Interviewer: Which surface does this nanobody cover on its target, a dinitrogenase iron-molybdenum cofactor biosynthesis domain-containing protein from Propionibacteriaceae?

The target is: MDRRAGMGAMKLTVPIDEDGQVDSRFGRAARMAVGTVTDGGQLADWQVYDVGWDVLHDQSAHGQHHARVVRFLKDNEIDRVVFVQAGQSMLHTIDKMGLLLVQAPVMDAKDAILQAAALQEG

The starting binder is: QVQLVESGGGLVQAGGSLRLSCAASGFTFLVADTYWYRQAPGKEREWVAAIGGFGGRTEYADSVKGRFTISRDNAKNTVYLQMNSLKPEDTAVYYCYVRNLPEYWGQGTQVTVSA

A model of the two together, with the target as the first chain:
Amino acid sequence: MDRRAGMGAMKLTVPIDEDGQVDSRFGRAARMAVGTVTDGGQLADWQVYDVGWDVLHDQSAHGQHHARVVRFLKDNEIDRVVFVQAGQSMLHTIDKMGLLLVQAPVMDAKDAILQAAALQEG
Amino acid sequence: QVQLVESGGGLVQAGGSLRLSCAASGFTFLVADTYWYRQAPGKEREWVAAIGGFGGRTEYADSVKGRFTISRDNAKNTVYLQMNSLKPEDTAVYYCYVRNLPEYWGQGTQVTVSA
Repeated sequence: MDRRAGMGAMKLTVPIDEDGQVDSRFGRAARMAVGTVTDGGQLADWQVYDVGWDVLHDQSAHGQHHARVVRFLKDNEIDRVVFVQAGQSMLHTIDKMGLLLVQAPVMDAKDAILQAAALQEG
Repeated sequence: QVQLVESGGGLVQAGGSLRLSCAASGFTFLVADTYWYRQAPGKEREWVAAIGGFGGRTEYADSVKGRFTISRDNAKNTVYLQMNSLKPEDTAVYYCYVRNLPEYWGQGTQVTVSA
């Protein structure tokens, strides 16, 4: 299991809808959740950000939107990105950042984060 | 239904080569990180190699670096492990693993390297 520098905590992000489910649209989600999961599998922190990507995506060039997503991921020190579906160019951008992509079905967002944190790292 | 099927295992003499395949159905490989693990009798399962969904990120356990090469053909939905210069200590059941929700493991393919 791959862990950060002996700290034992992992930060994951997932688009989240009003009902607490994973939003199926990654780059067009209105809200993104960030969960911090300990090496014991406990959710130590949960923050939901109103990112407004559903509106900003349609008002921006693709490069501006990708930069916005990249900044969010970097500012929040994300280790793993959970998603249902996303554009291929966006997924490639995240992959180039060295972040781990975890594809999930629509499900409870906290459960998705906890399960994604428990997956084999290599 | 999602399935992972390993193939390409067998008996080979030390110094020989084998190519393992992990073929997937029921999901898109494009974004799935895929891993090879192995387990020898009486030992814990250990990681061998990894490849990113876009093929550009590859990593290897120290014990296999320079001898094993992981690759993928996304058009065939298949990941490969080319194993060269095989040693008796490479003898194990080899499993492919896809990091996804749910996660997927293959049933394994036996590799036996005789002295």

Designer: It covers an exposed target strand around Gln103, a helix carrying Leu91, His92 and Asp95, and the final helix and tail, from Ala112 to Gly122. Numbering is sequential along each chain. Every structure and binding effect here is computed, not measured. Each mutant is compared with the parent, the best design so far.

Interviewer: Is the effect of F54L on affinity positive, negative, or null?

Designer: Negative, by prediction. The parent's Phe54, in CDR2, rests against target Leu91, His92 and Asp95. Leucine gives no reliable pose, so hydrophobicity alone seems insufficient here.

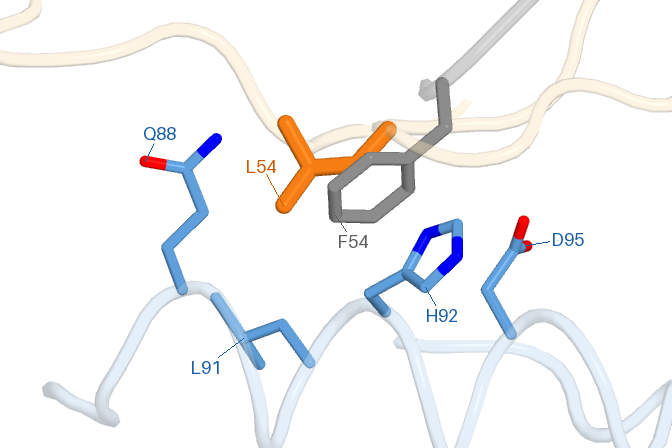
F54L beside target Leu91, His92 and Asp95, with the old side chain gray, the new one orange and target residues blue. The close-ups each come from a single predicted structure, whose polar contacts are dashed; the description keeps to bonds found in a majority of the models.

Interviewer: Are L30A and D33L together likely to strengthen binding?

Designer: No, they are predicted to weaken it. In the binder's CDR1, Leu30 has no consistent contact, while Asp33 lies near the similarly charged target Asp95. Removing that repulsion sounds helpful, but the mutant's placement is uncertain, and neither mutation can be blamed alone.

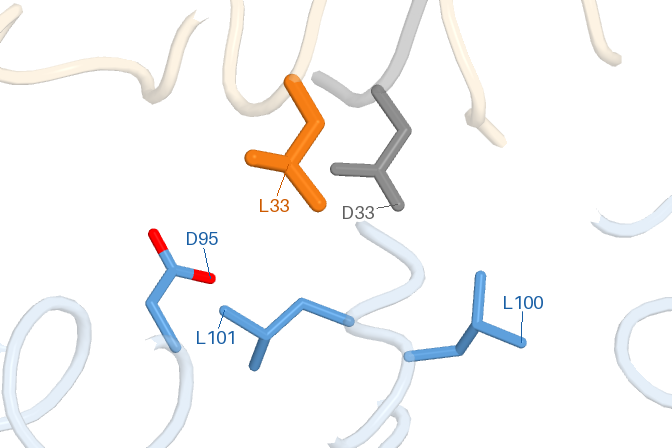
D33L with target Asp95, Leu100 and Leu101.

Interviewer: Does N100S with L101S improve recognition of the target?

Designer: No, predicted recognition worsens. In CDR3, binder Asn100 touches target Gln103, while binder Leu101 nestles among target Val102, Ala104, Ala112, Gln115, Ala116 and Leu119. The mutant finds no convincing pose. Small, polar serine may fail to fill that largely nonpolar patch, though the two mutations cannot be separated.

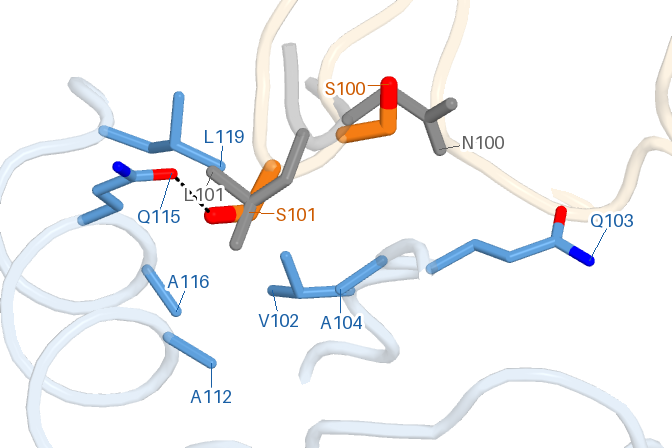
N100S and L101S with target Val102, Gln103, Ala104 and Leu119.

Interviewer: Which way does F54H move affinity?

Designer: Down, in the prediction. Histidine keeps a ring but is smaller and more polar than the phenylalanine lying on the target helix. No dependable arrangement replaces that packing.

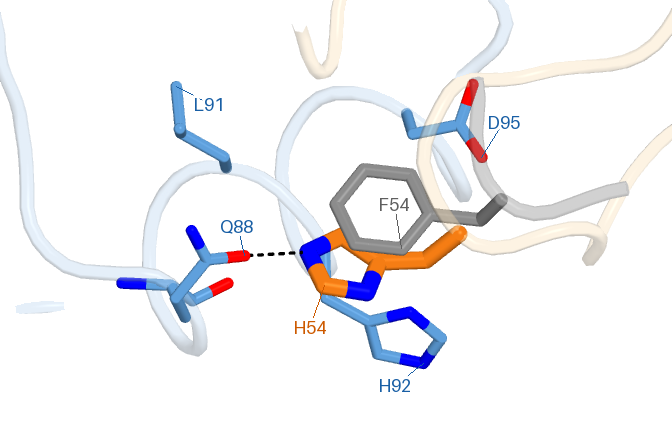
F54H with target Leu91, His92 and Asp95.

Interviewer: Is A32S likely to strengthen binding?

Designer: No, it is expected to be about neutral. Binder Ala32, in CDR1, has no regular partner, and serine only grazes target Gln103. Alanine stays.

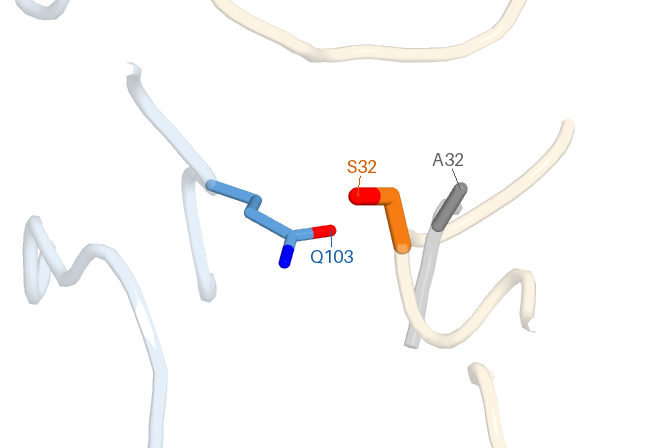
A32S beside target Gln103.

Interviewer: Does L101E confer better recognition?

Designer: No, modelled recognition worsens, and the pose becomes uncertain. Binder Leu101 fills the patch between the target's strand and final helix, with its backbone hydrogen-bonded to that of target Gln103. Burying a charge there is probably costly.

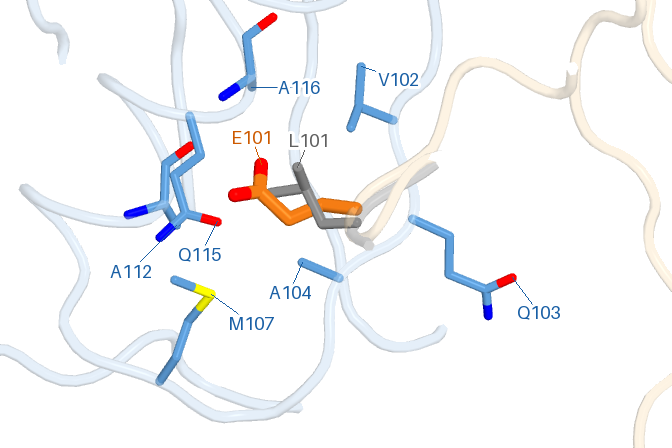
L101E laid onto the parent's pose, with target Val102, Gln103 and Ala112.

Interviewer: Is the effect of Y35N positive, negative, or null?

Designer: Positive, by prediction, so this becomes the parent. Binder Tyr35, in CDR1, leans on target Gly122, which asparagine hardly reaches. Binder Arg57 gains contact with target Gly98, while binder Arg99 loses a hydrogen bond to the backbone of target Glu121. These shifts don't clearly explain the gain.

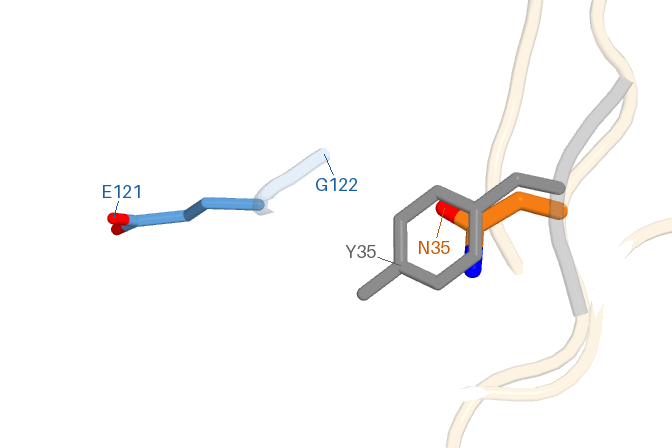
Y35N with target Glu121 and Gly122.

Interviewer: Is G53E likely to tighten binding?

Designer: No, it is predicted to weaken it greatly, leaving no trustworthy pose. Binder Gly53, in CDR2, just brushes target Asp95. Glutamate may crowd the helix and repel that aspartate.

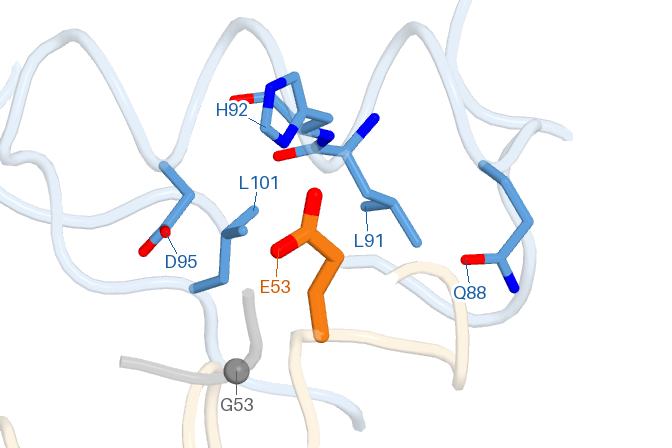
G53E with target Leu91, His92 and Asp95.

Interviewer: Do F29L and Y97H improve recognition?

Designer: No, predicted recognition worsens sharply. Binder Phe29, in CDR1, lies against target Gln88 and Leu91. Binder Tyr97, in CDR3, contacts target Gln120 and hydrogen-bonds to its backbone. The mutant cannot be placed reliably, and either mutation could be responsible.

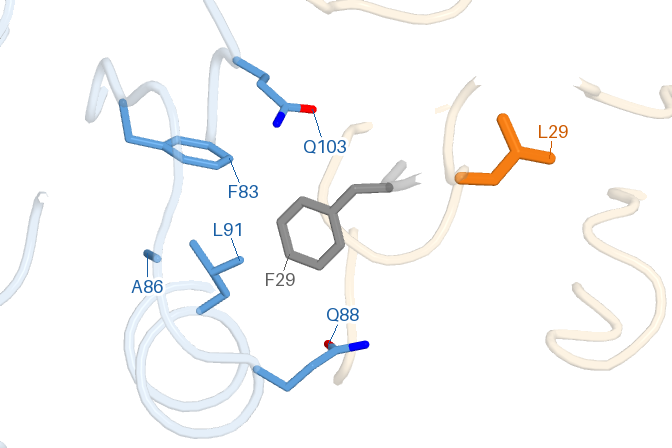
F29L laid onto the parent's pose, with target Phe83, Gln88 and Leu91.

Interviewer: What is the effect of E103R on affinity?

Designer: Strongly negative, as computed. Binder Glu103, in CDR3, rests on target Leu119, and with arginine the complex is unresolved. The charge reverses, but there is no salt bridge with the target to lose, so the contacts leave the size of the drop unexplained.

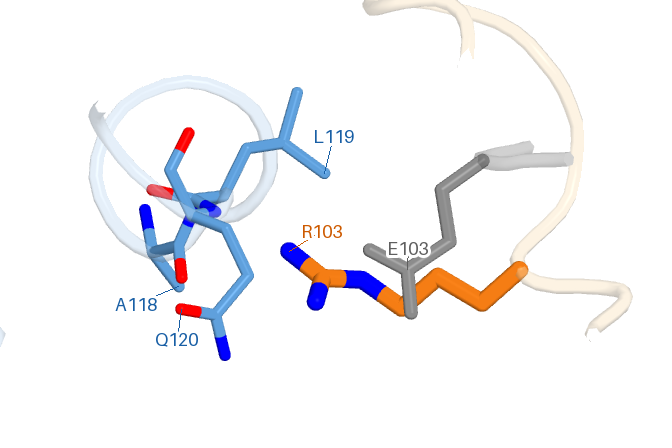
E103R laid onto the parent's pose, with target Leu119 and Gln120.

Interviewer: Is L101A with E103Q likely to strengthen binding?

Designer: No, it is expected to weaken it severely, and no credible pose emerges. Both original binder residues touch target Leu119. Alanine would leave much of the nonpolar patch uncovered, though losing the glutamate's charge may also matter.

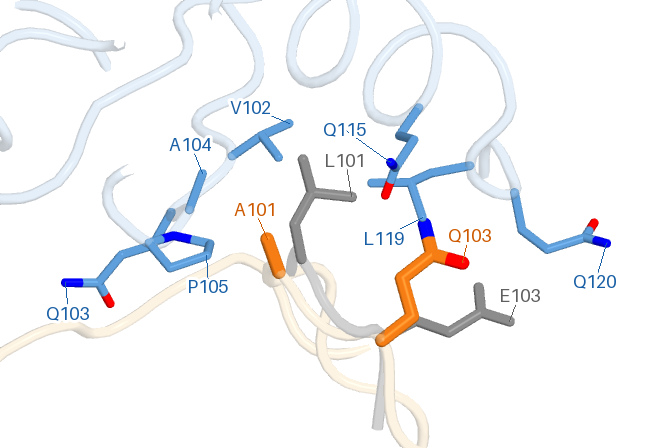
L101A and E103Q laid onto the parent's pose, with target Val102, Gln115 and Leu119.

Interviewer: Does R99K improve recognition?

Designer: No, predicted recognition is essentially unaffected. At this CDR3 position, lysine keeps the hydrogen bond to the backbone of target Gln120 and stays near the like charge of target Arg80. Packing against target Leu119 disappears at little apparent cost. The parent keeps arginine.

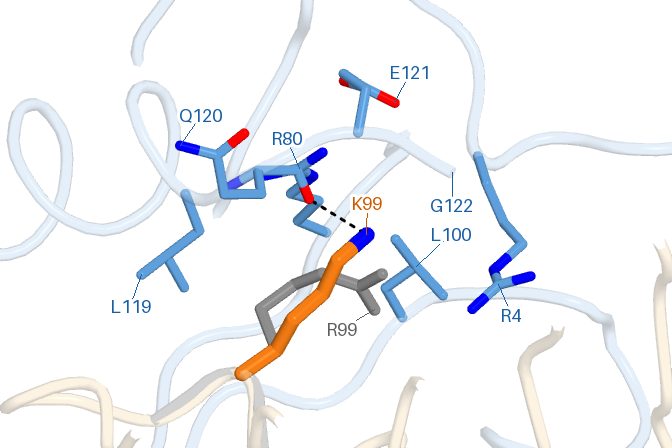
R99K with target Arg80, Leu119 and Gln120.

Interviewer: Is F29L with N100T positive, negative, or null?

Designer: Negative, by prediction. Binder Leu29 loses phenylalanine's contacts with target Gln88 and Leu91. Binder Thr100 only skims target Val102, Gln103 and Leu119, whereas asparagine sits against Gln103. Two like-charge pairings also vanish, but the looser packing seems to outweigh that relief.

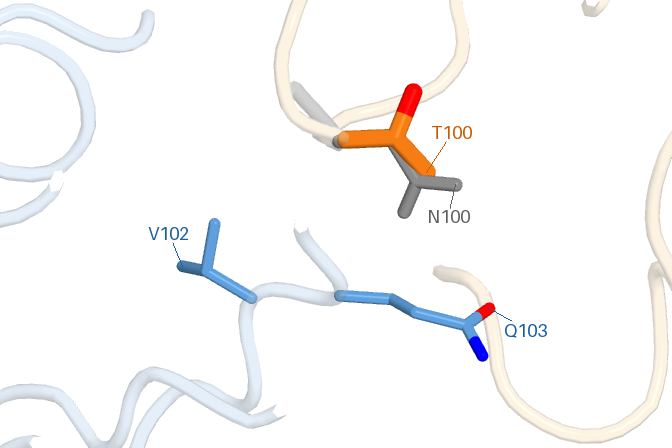
N100T with target Val102 and Gln103.

Interviewer: Is F54W likely to strengthen binding?

Designer: No, much weaker binding is expected, with no settled pose. Tryptophan may be too bulky for the spot phenylalanine occupies against target Leu91, His92 and Asp95, although the losses with leucine and histidine suggest that shape matters too.

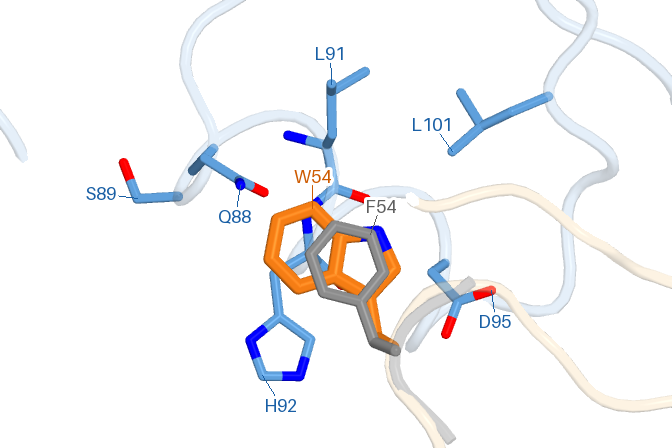
F54W laid onto the parent's pose, with target Leu91, His92 and Asp95.

Interviewer: Does L101W with E103I confer better recognition?

Designer: No, modelled recognition is far worse, and the binder's position becomes doubtful. Tryptophan may overfill the patch that binder Leu101 occupies between target Val102 and the final helix. Isoleucine, meanwhile, puts a branched, uncharged side chain where glutamate lies along target Leu119. Either change could account for the loss.

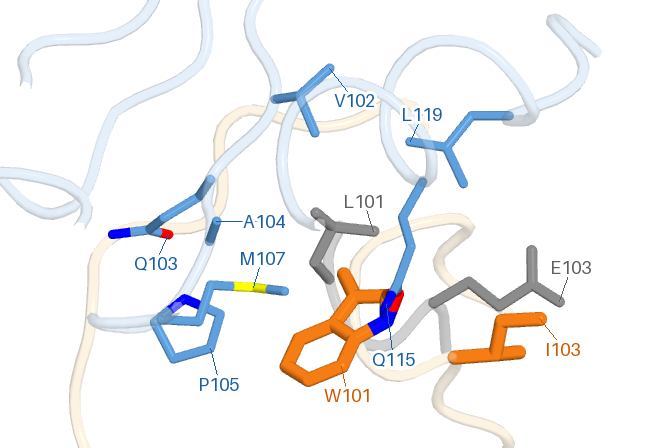
L101W and E103I with target Val102, Gln103, Gln115 and Leu119.

Interviewer: Is the effect of F54G on affinity positive, negative, or null?

Designer: Positive, as computed, and this becomes the parent, keeping Y35N. The ring's packing goes, but the backbones of binder Gly54, Gly55 and Gly56 now hydrogen-bond to target Asp95. Having no side chain probably lets the loop approach and offer its amides to the carboxylate, which leucine, histidine and tryptophan would hinder. Binder Arg99 also gains contact with target Val102, while binder Phe29 leaves target Gln88.

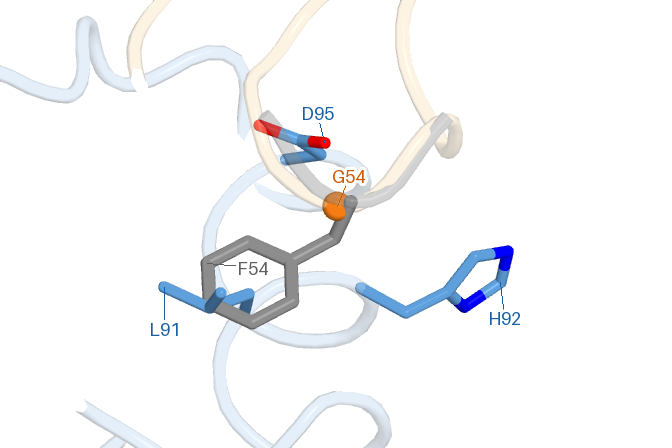
F54G, with the old binder laid onto the new pose, beside target Leu91, His92 and Asp95.

Interviewer: Are V31L and N100H together likely to strengthen binding?

Designer: Yes, stronger binding is predicted, and both are carried forward. In CDR1, binder Leu31 keeps valine's contacts with target Phe83 and Leu91 and its backbone hydrogen bond to target Gln103. Binder His100 lies against that same glutamine, as asparagine does. The gains appear next door: the backbone of binder Ala32 hydrogen-bonds to target Gln103, and binder Leu101 reaches target Med107's position in the loop after the strand. The larger side chains may seat both loops more snugly, but neither mutation can be credited alone.

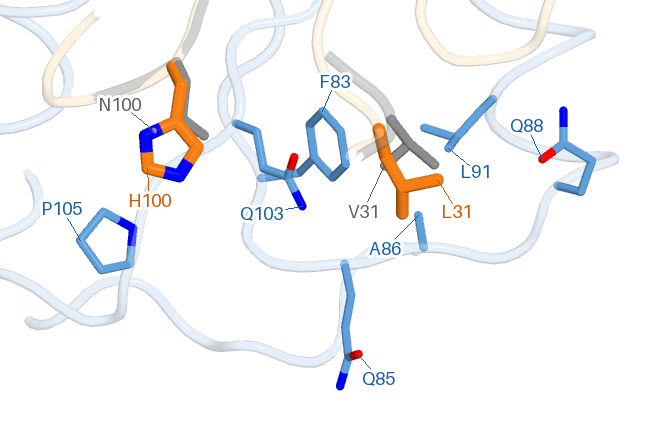
V31L and N100H with target Phe83, Leu91 and Gln103.

Interviewer: Does G54Y with H100T improve recognition?

Designer: No, predicted recognition worsens. Binder Tyr54 leans on target Gln88 and Leu91, but gives up glycine's backbone hydrogen bonds, which in this parent reach target Gln88, His92 and Asp95. Binder Thr100 makes only glancing contact with target Gln103 and Leu119. Binder Asp33 also loses its packing against target Leu100 and Leu101 and a hydrogen bond to the latter's backbone. A new bond from binder Tyr37 to the backbone of target Glu121 apparently cannot compensate.

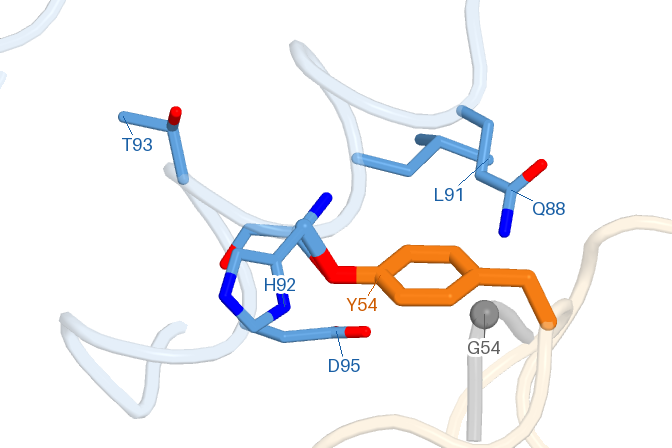
G54Y, with the old binder laid onto the new pose, beside target Gln88, Leu91, His92 and Asp95.

Interviewer: Which design is best overall?

Designer: The one carrying V31L, Y35N, F54G and N100H. It is predicted to bind far better than the starting nanobody, with a confidently modelled interface.

Its sequence is: QVQLVESGGGLVQAGGSLRLSCAASGFTFLLADTNWYRQAPGKEREWVAAIGGGGGRTEYADSVKGRFTISRDNAKNTVYLQMNSLKPEDTAVYYCYVRHLPEYWGQGTQVTVSA

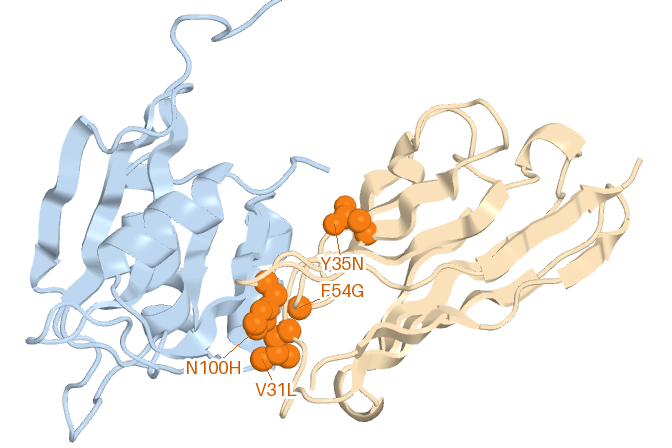
The final complex, with the target pale blue, the binder pale orange and the side chains that differ from the start as orange spheres.

Interviewer: What does this target want from a binder?

Designer: The predictions favor backbone hydrogen bonds along the target strand from Leu101 to Gln103, with nonpolar packing on either side. Binder Leu101 fills the patch beside the final helix, and binder Leu31 covers target Phe83 and Leu91. They favor glycine at binder position 54, apparently so that the CDR2 backbone can meet target Asp95. Binder position 100 does best in designs where histidine or asparagine rests on target Gln103, position 99 accepts arginine or lysine, and position 35 prefers asparagine to tyrosine.

They argue against glutamate at binder position 53, tryptophan, leucine or histidine at 54, and arginine at 103. Every mutant that replaces binder Phe29, Leu101 or Glu103 is predicted to bind worse, often with a second mutation alongside, so those residues are safest kept.